Nanobody mutants against a Kitasatospora DUF4259 domain-containing protein

The nanobody covered a mostly helical surface of the DUF4259 domain-containing protein from Kitasatospora. This surface included an acidic stretch near the N-terminus, a histidine at the start of a helix, and a glutamate-bearing helix leading into a loop with a phenylalanine. All structures and binding outcomes here are predictions, with no experimental measurements behind them.

Target sequence: MGSWDTGPFDNDDAADLGDELDEAAPERRAALVRAALTRALRKSDCLEHGDGLRAVAAAALVASHCPGGTPVTTAHGPRQPLPPLADLRPLAARAVARALGPDSELTEGWYAFAAYQTWRNELEHLQTVLRDPPPPTQATLF

Starting nanobody: DVQLQASGGGSVQAGGSLRLSCVASQNISRFYYMGWYRQVPGSQRERVALINKAETAYAGSVEGRFTISRDNAKNSIYLQMNNLKPEDSAVYYCRAILSTSYWGQGTQVTVSS

Modelled complex:
């Protein structure tokens, strides 16, 4: 169901971000990732479902550039190279925290959906990478 | 734009049944999920039942009495409400979730003692 079956880009909102990143000039791609994260943190009564999905996808890209992160390897993720994104780690961690929070449409559904709980667990793992990364190894900091 | 039309409300005695329908203006397989919500005047709208392609979920107060279902061919979801109680009286709204939420107009359910 949705993004947790095949990855953070396996929903239409995240796939649109991937397409936007592929279409953008290389020098604008970090700004698009940042924009998806900051949009999720704007003051609002509710984080809408699409904005949440884009923010989680953006945070997954940031995490993939951090120690302990895994590559984003879905057919719907961006295919063009991205600049280093690790500087966005604190912003991404805050966006994921909002996506998991009580004013998010991503959490508005009942926790009893089995597929939803799997996806929530994946977000919590993502947050661990963003907040408390393992020490870098000699092979990881490029 | 998505339009949702809810119907099937009415008045029944406690213990009775009603079936609500919600018809979408486009293919419901495109939505992440849909659901039924209800609201009593002066209170917040509350979730009653949700459905996606694989699962359903219910509020504890209606579990075992209400059944949500979908029919992709008719672009519709339904709420079968059995063993109705006076506290089920409310305006019932259907909702569809994509990038944003879409809401139908309500249909009134009134359950008398």
């Amino acid at each position: 169901m949705g993004s947790w079956d095949t990855g953070p880009f396996d929903n239409d909102d995240a796939a649109d971000l991937g397409d936007e990143l592929d279409e953008a000039a290389p020098e604008r791609r970090a700004a698009l990732v940042r924009a998806a994260l900051t949009r999720a943190l704007r003051k609002s009564d509710c984080l809408e479902h699409g904005d949440g999905l884009r923010a989680v996808a953006a945070a997954a890209l940031v995490a993939s550039h951090c120690p302990g992160g895994t590559p984003v390897t879905t057919a719907h993720g961006p295919r063009q190279p991205l600049p280093p994104l690790a500087d966005l780690r604190p912003l991404a961690a805050r966006a994921v925290a909002r996506a998991l929070g009580p004013d998010s449409e991503l959490t508005e559904g009942w926790y009893a959906f089995a597929a939803y709980q799997t996806w929530r667990n994946e977000l919590e793992h993502l947050q661990t990478v963003l907040r408390d990364p393992p020490p870098p190894t000699q092979a990881t900091l490029f | 734009d998505v339009q949702l039309q809810a119907s099937g409300g009415g008045s029944v005695q406690a213990g009775g049944s009603l079936r609500l329908s919600c018809v979408a203006s486009q293919n419901i397989s495109r939505f992440y999920y849909m659901g039924w919500y209800r609201q009593v005047p002066g209170s917040q709208r509350e979730r009653v039942a949700l459905i996606n392609k694989a699962e359903t979920a219910y509020a504890g107060s209606v579990e075992g009495r209400f059944t949500i279902s979908r029919d992709n061919a008719k672009n519709s979801i339904y709420l079968q409400m059995n063993n109705l109680k006076p506290e089920d009286s409310a305006v019932y709204y259907c909702r569809a979730i994509l990038s944003t939420s879409y809401w139908g107009q309500g249909t009134q359910v009134t359950v008398s003692s």

Residues are numbered sequentially along each chain, not by an antibody scheme. Every mutation was made in the nanobody, and each mutant was compared with the reference, meaning the best design up to that point. Mutations were carried forward only where stated.

1. E55L. In CDR2, E55 lay against target F113 and A114 and hydrogen-bonded to the backbone of A114 and A115. The verdict was a predicted loss. Leucine kept only the contact with F113. Its side chain cannot accept hydrogen bonds from backbone amides, which probably explains the drop.

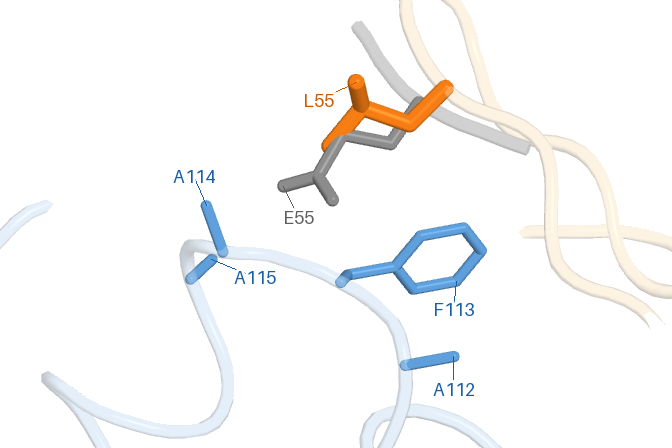
E55L with target A112, F113, A114 and A115, showing the old side chain in gray, the new one in orange and the target residues in blue. Throughout, dashed lines are the polar contacts of just the one model drawn; only those that persist from model to model count as bonds in the text.

2. S101W. The CDR3 residue S101 made a hydrogen bond to target E105. The mutant was predicted to bind less strongly than the reference. Tryptophan rested against E105 without that bond, and the salt bridge from binder R95 to E105 also disappeared. Binder R47 gained contact with target A112, and binder L98 a backbone hydrogen bond to target H49, but these apparently did not make up for the polar contacts lost around E105.

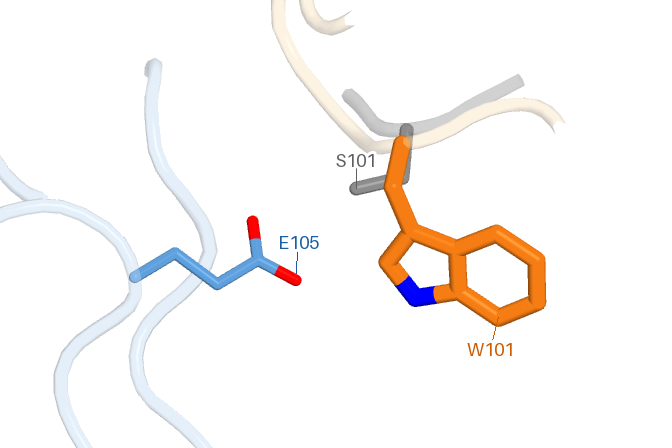
S101W beside target E105.

3. Y33F. In CDR1, Y33 only grazed target H49, E105, E108 and G109. With the mutation, predicted binding appeared essentially unaffected. Phenylalanine settled against target G109 and F113, and binder T100 gained a hydrogen bond to target E48. The tyrosine hydroxyl seemed dispensable.

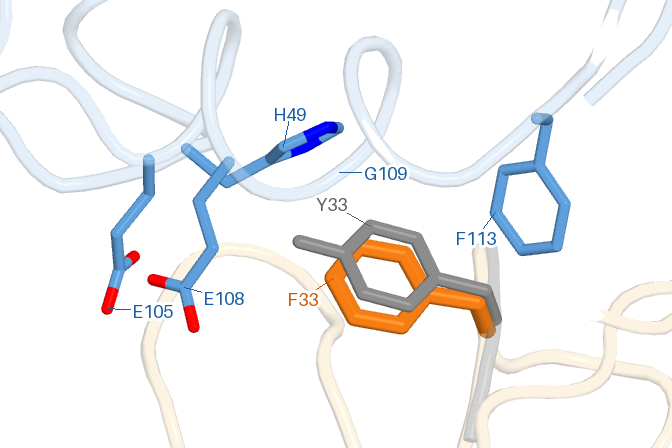
Y33F with target H49, E105, E108, G109 and F113.

4. Y32M. The CDR1 residue Y32 sat against target N11, H49 and L53 and hydrogen-bonded to D13, including its backbone. The verdict was a large predicted loss. The mutant could not be placed reliably on the target, so its contacts could not be read. Methionine has neither a flat ring nor a hydroxyl, and the site probably depended on one or both.

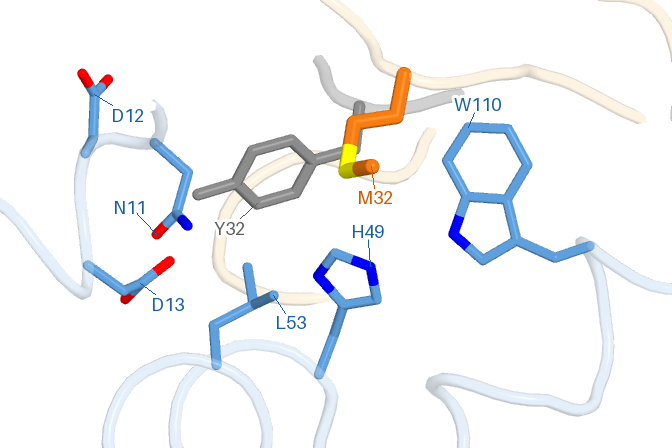
Y32M with target N11, D12, D13, H49, L53 and W110.

5. I97V. In CDR3, I97 leaned on target H49. The mutant was predicted to bind about as strongly as the reference. Valine still reached H49, suggesting that the extra carbon of isoleucine added little.

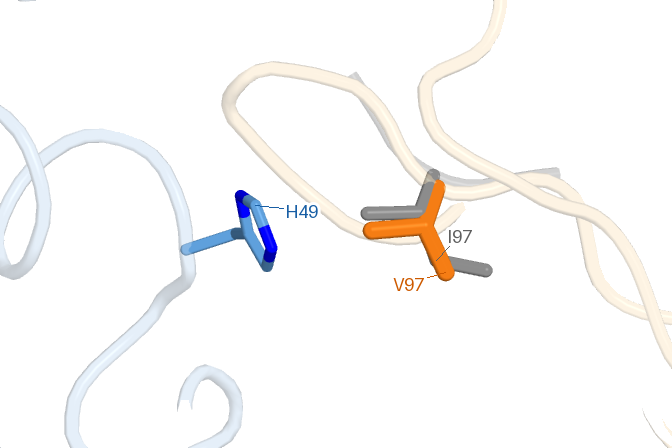
I97V next to target H49.

6. Y33D. This mutation replaced the CDR1 tyrosine that brushed target H49, E105, E108 and G109. Modelled binding appeared diminished. Aspartate made contact with target F113, but it removed the ring and brought a negative charge near two target glutamates. Either change could explain why it fared worse than phenylalanine.

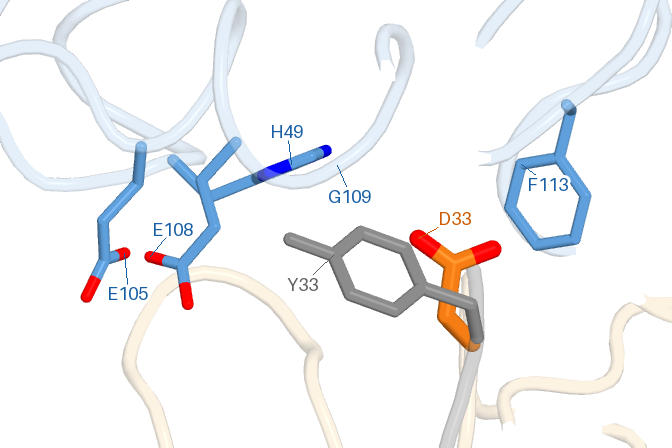
Y33D with target H49, E105, E108, G109 and F113.

7. K53I. In CDR2, K53 had only a glancing contact with target M1. The predicted verdict was neutral. Isoleucine skimmed target M1 and G2, probably too loosely for a change from charged to hydrophobic to matter.

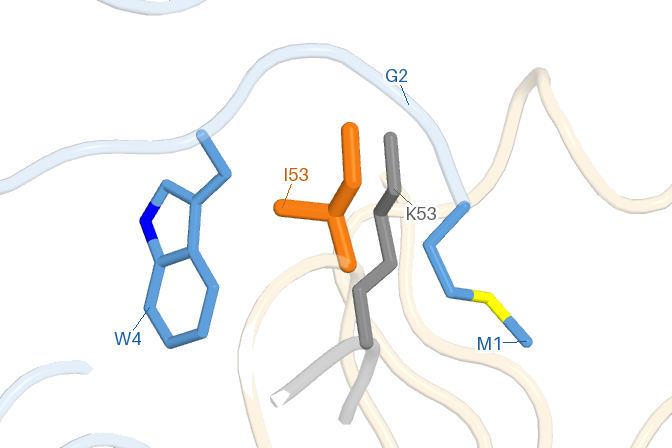
K53I with target M1, G2 and W4.

8. Y32L. Leucine replaced the CDR1 tyrosine that contacted target N11, H49 and L53 and hydrogen-bonded to D13. The mutant was predicted to bind far less strongly than the reference. Leucine touched target H49 and W110, and binder Y33 gained contact with H49, but the links to N11, L53 and D13 were gone. Together with Y32M, this suggested that hydrophobic bulk alone could not stand in for a ring carrying a hydrogen-bond donor.

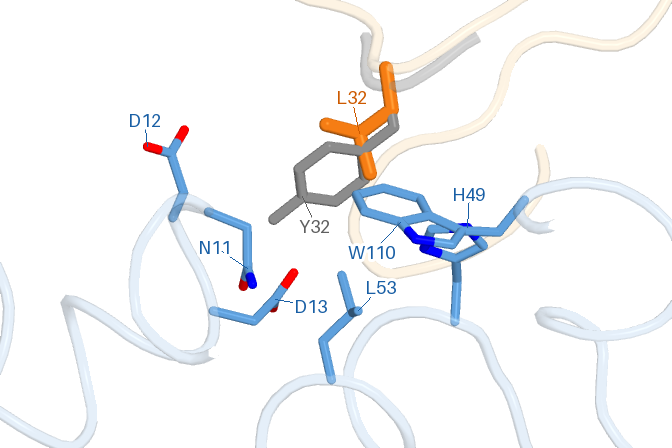
Y32L with target N11, D12, D13, H49, L53 and W110.

9. L50V. The CDR2 residue L50 rested against target F113. With valine in its place, predicted binding appeared about the same. Valine kept the F113 contact, and binder R47 gained one with target A112. A shorter hydrophobic side chain seemed sufficient against the ring.

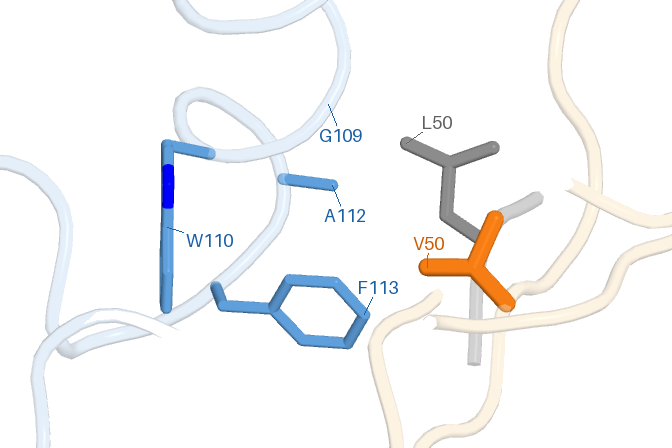
L50V with target G109, W110, A112 and F113.

10. L50G. This mutation removed the CDR2 side chain that met target F113. The verdict was a predicted loss. Glycine hardly reached F113, and binder Y32 lost its hydrogen bond to the backbone of target D13, although binder L98 gained a backbone hydrogen bond to target H49. Leaving F113 less covered was the likely cost, perhaps along with added backbone flexibility.

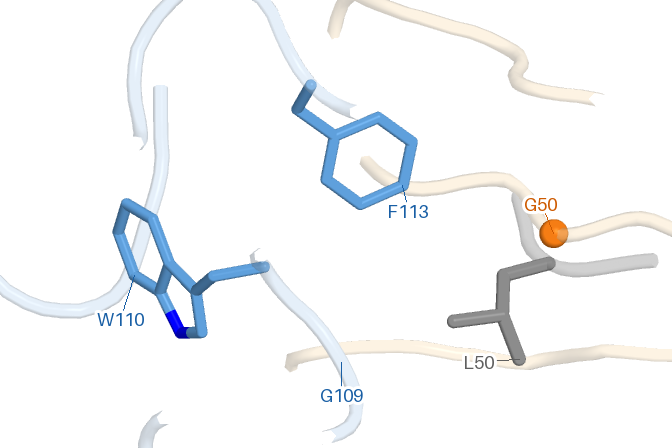
L50G with target G109, W110 and F113.

11. A57L. In CDR2, the methyl group of A57 touched target F113. The mutant was predicted to bind about as well as the reference. Leucine reached both target A112 and F113, while binder Y32 gained contact with target W110 and binder Y33 with target H49. The contacts did not explain why this wider coverage brought no gain.

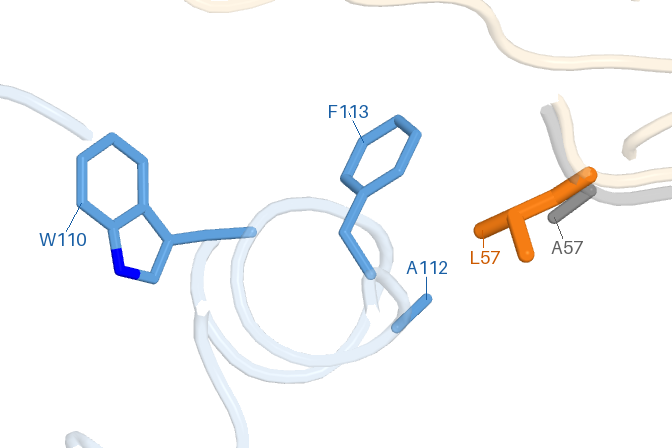
A57L with target W110, A112 and F113.

12. L50F. An aromatic ring replaced the CDR2 leucine lying against target F113. Modelled binding appeared essentially unchanged. Phenylalanine contacted target A112 as well as F113. Set beside valine and glycine, it suggested that position 50 needed a hydrophobic side chain but tolerated a range of sizes.

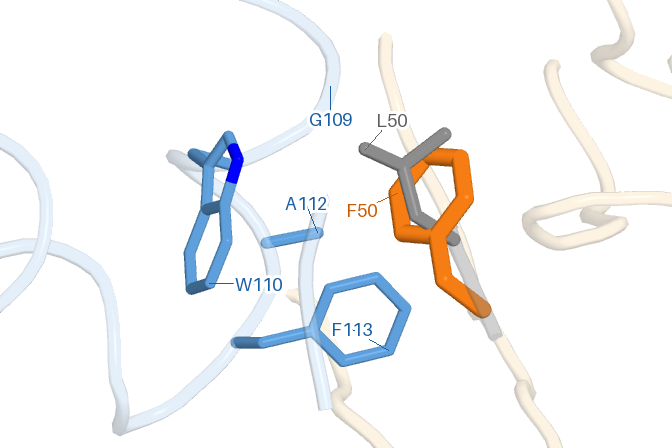
L50F with target G109, W110, A112 and F113.

13. S101Y. Tyrosine replaced the CDR3 serine that hydrogen-bonded to target E105. The verdict was a predicted loss. Despite its own hydroxyl, tyrosine only lay against E105. As with tryptophan, binder L98 gained a backbone hydrogen bond to target H49, while binder R95 lost its salt bridge to E105. A large ring here probably crowded the polar contacts around that glutamate.

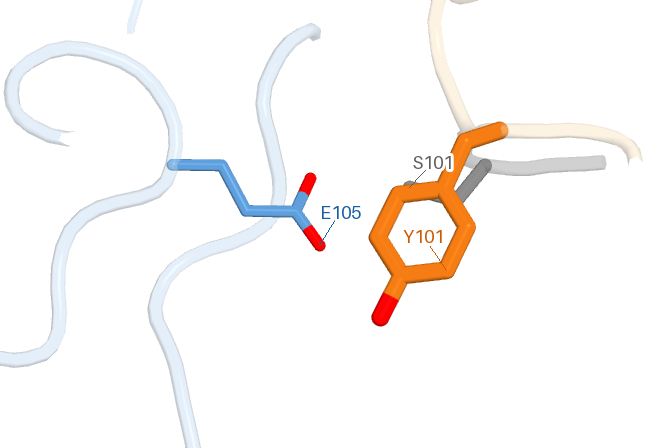
S101Y beside target E105.

14. S101D. Aspartate took the place of the same serine, the CDR3 hydrogen-bond partner of target E105. The mutant was predicted to bind less strongly than the reference. Its carboxylate sat close to that of E105, so a hydrogen bond probably gave way to repulsion. Small size alone did not appear to be enough here.

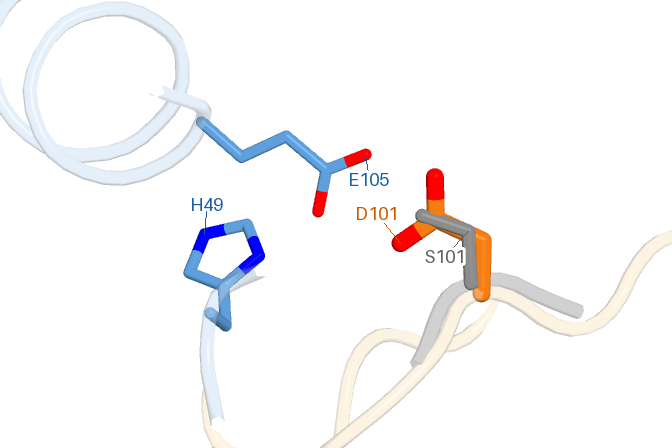
S101D with target H49 and E105.

15. A57V. Valine replaced the CDR2 alanine that touched target F113. Predicted binding appeared enhanced, and A57V was carried forward as the new reference. Valine contacted both target A112 and F113. Leucine had reached the same residues without a gain, so shape may have mattered: valine branches at the beta carbon, holding its bulk close to the backbone.

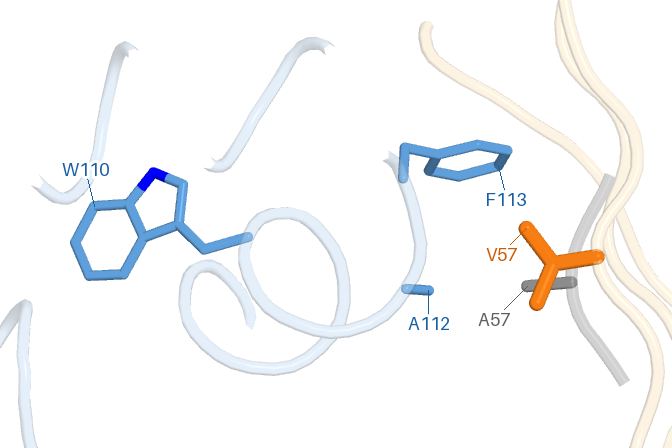
A57V with target W110, A112 and F113.

16. K53Q. In the A57V reference, the CDR2 residue K53 had no lasting contact with the target. The predicted verdict was neutral. Glutamine just grazed target M1. As with isoleucine, the position seemed too peripheral to affect the outcome.

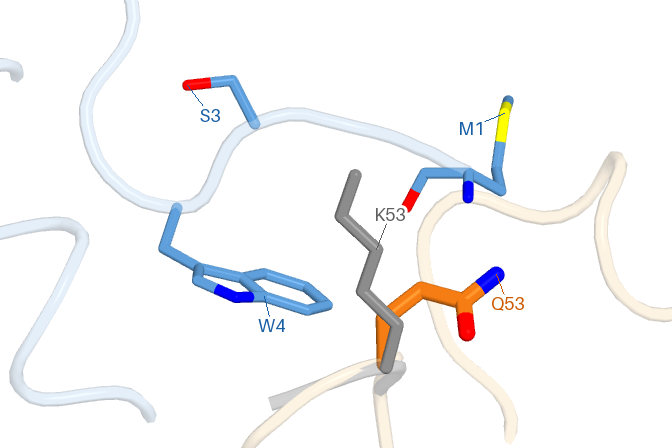
K53Q with target M1, S3 and W4.

17. V57I. In CDR2 of the reference, V57 lay against target A112 and F113. The mutant was predicted to bind more strongly, and V57I was carried forward as the new reference. Isoleucine touched the same residues, so the contacts alone did not explain the gain. It keeps the beta branch that leucine lacks and adds a carbon to valine, which may have filled the space more snugly.

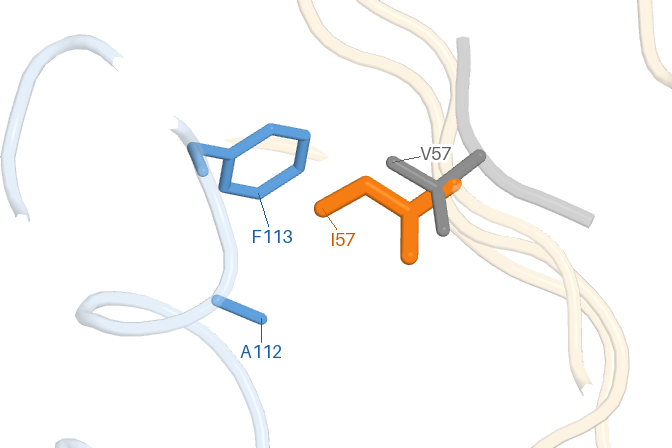
V57I with target A112 and F113.

18. R95A. At the base of CDR3, R95 formed salt bridges with target E105 and E108. With alanine there, predicted binding appeared greatly diminished. Alanine made no sustained contact with the target. Binder Y33 gained packing and a hydrogen bond with target H49, while binder Y32 lost its contact with that histidine. Removing the positive charge that paired with both glutamates was the likeliest cause.

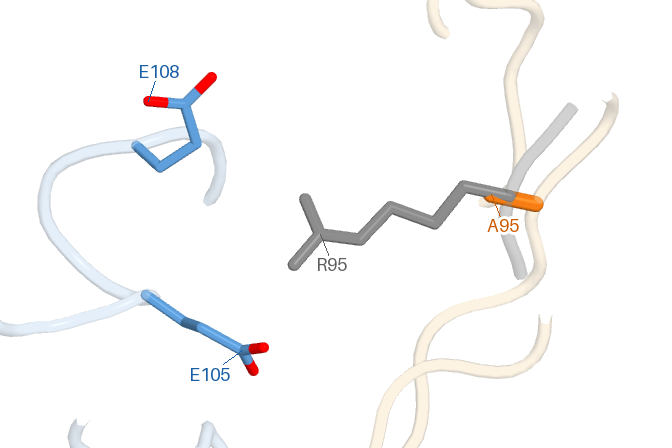
R95A with target E105 and E108.

The best design overall came from mutant 17 and differed from the start only by A57I, reached through valine. It was predicted to bind far better than the starting nanobody, and its interface was modelled with confidence.

Final nanobody: DVQLQASGGGSVQAGGSLRLSCVASQNISRFYYMGWYRQVPGSQRERVALINKAETIYAGSVEGRFTISRDNAKNSIYLQMNNLKPEDSAVYYCRAILSTSYWGQGTQVTVSS

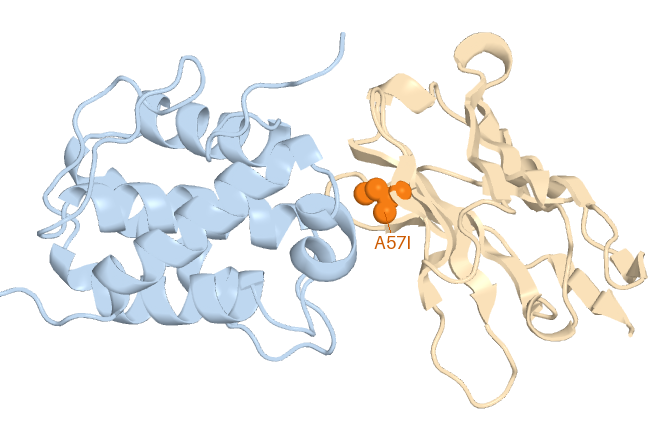
The whole final complex, with the target in pale blue, the binder in pale orange and the side chain that differs from the start as orange spheres.

On this target, the predictions favored tyrosine at binder position 32 and arginine at 95, where replacements cost the most. In the final model, Y32 sat among target N11, H49, L53 and W110 and hydrogen-bonded to D13 and the backbone of D12, while R95 paired with target E105 and E108. A small, neutral hydrogen-bond donor, serine, was favored at binder 101 beside E105, and glutamate at binder 55 against the backbone of target A114 and A115. Binder Y37, R47 and S99 also supplied hydrogen bonds but were never varied.

Around target A112 and F113, the predictions favored hydrophobic side chains. Binder 57 did best with a beta-branched one, isoleucine above valine. Binder 50 accepted leucine, valine or phenylalanine, and binder 33 either tyrosine or phenylalanine. Elsewhere, binder 97 took isoleucine or valine against target H49, and binder 53 was indifferent to the changes tried. The predictions argued against aliphatic replacements at binder 32, loss of the arginine at 95, large rings at 101, aspartate at 33 or 101, leucine at 55 and glycine at 50.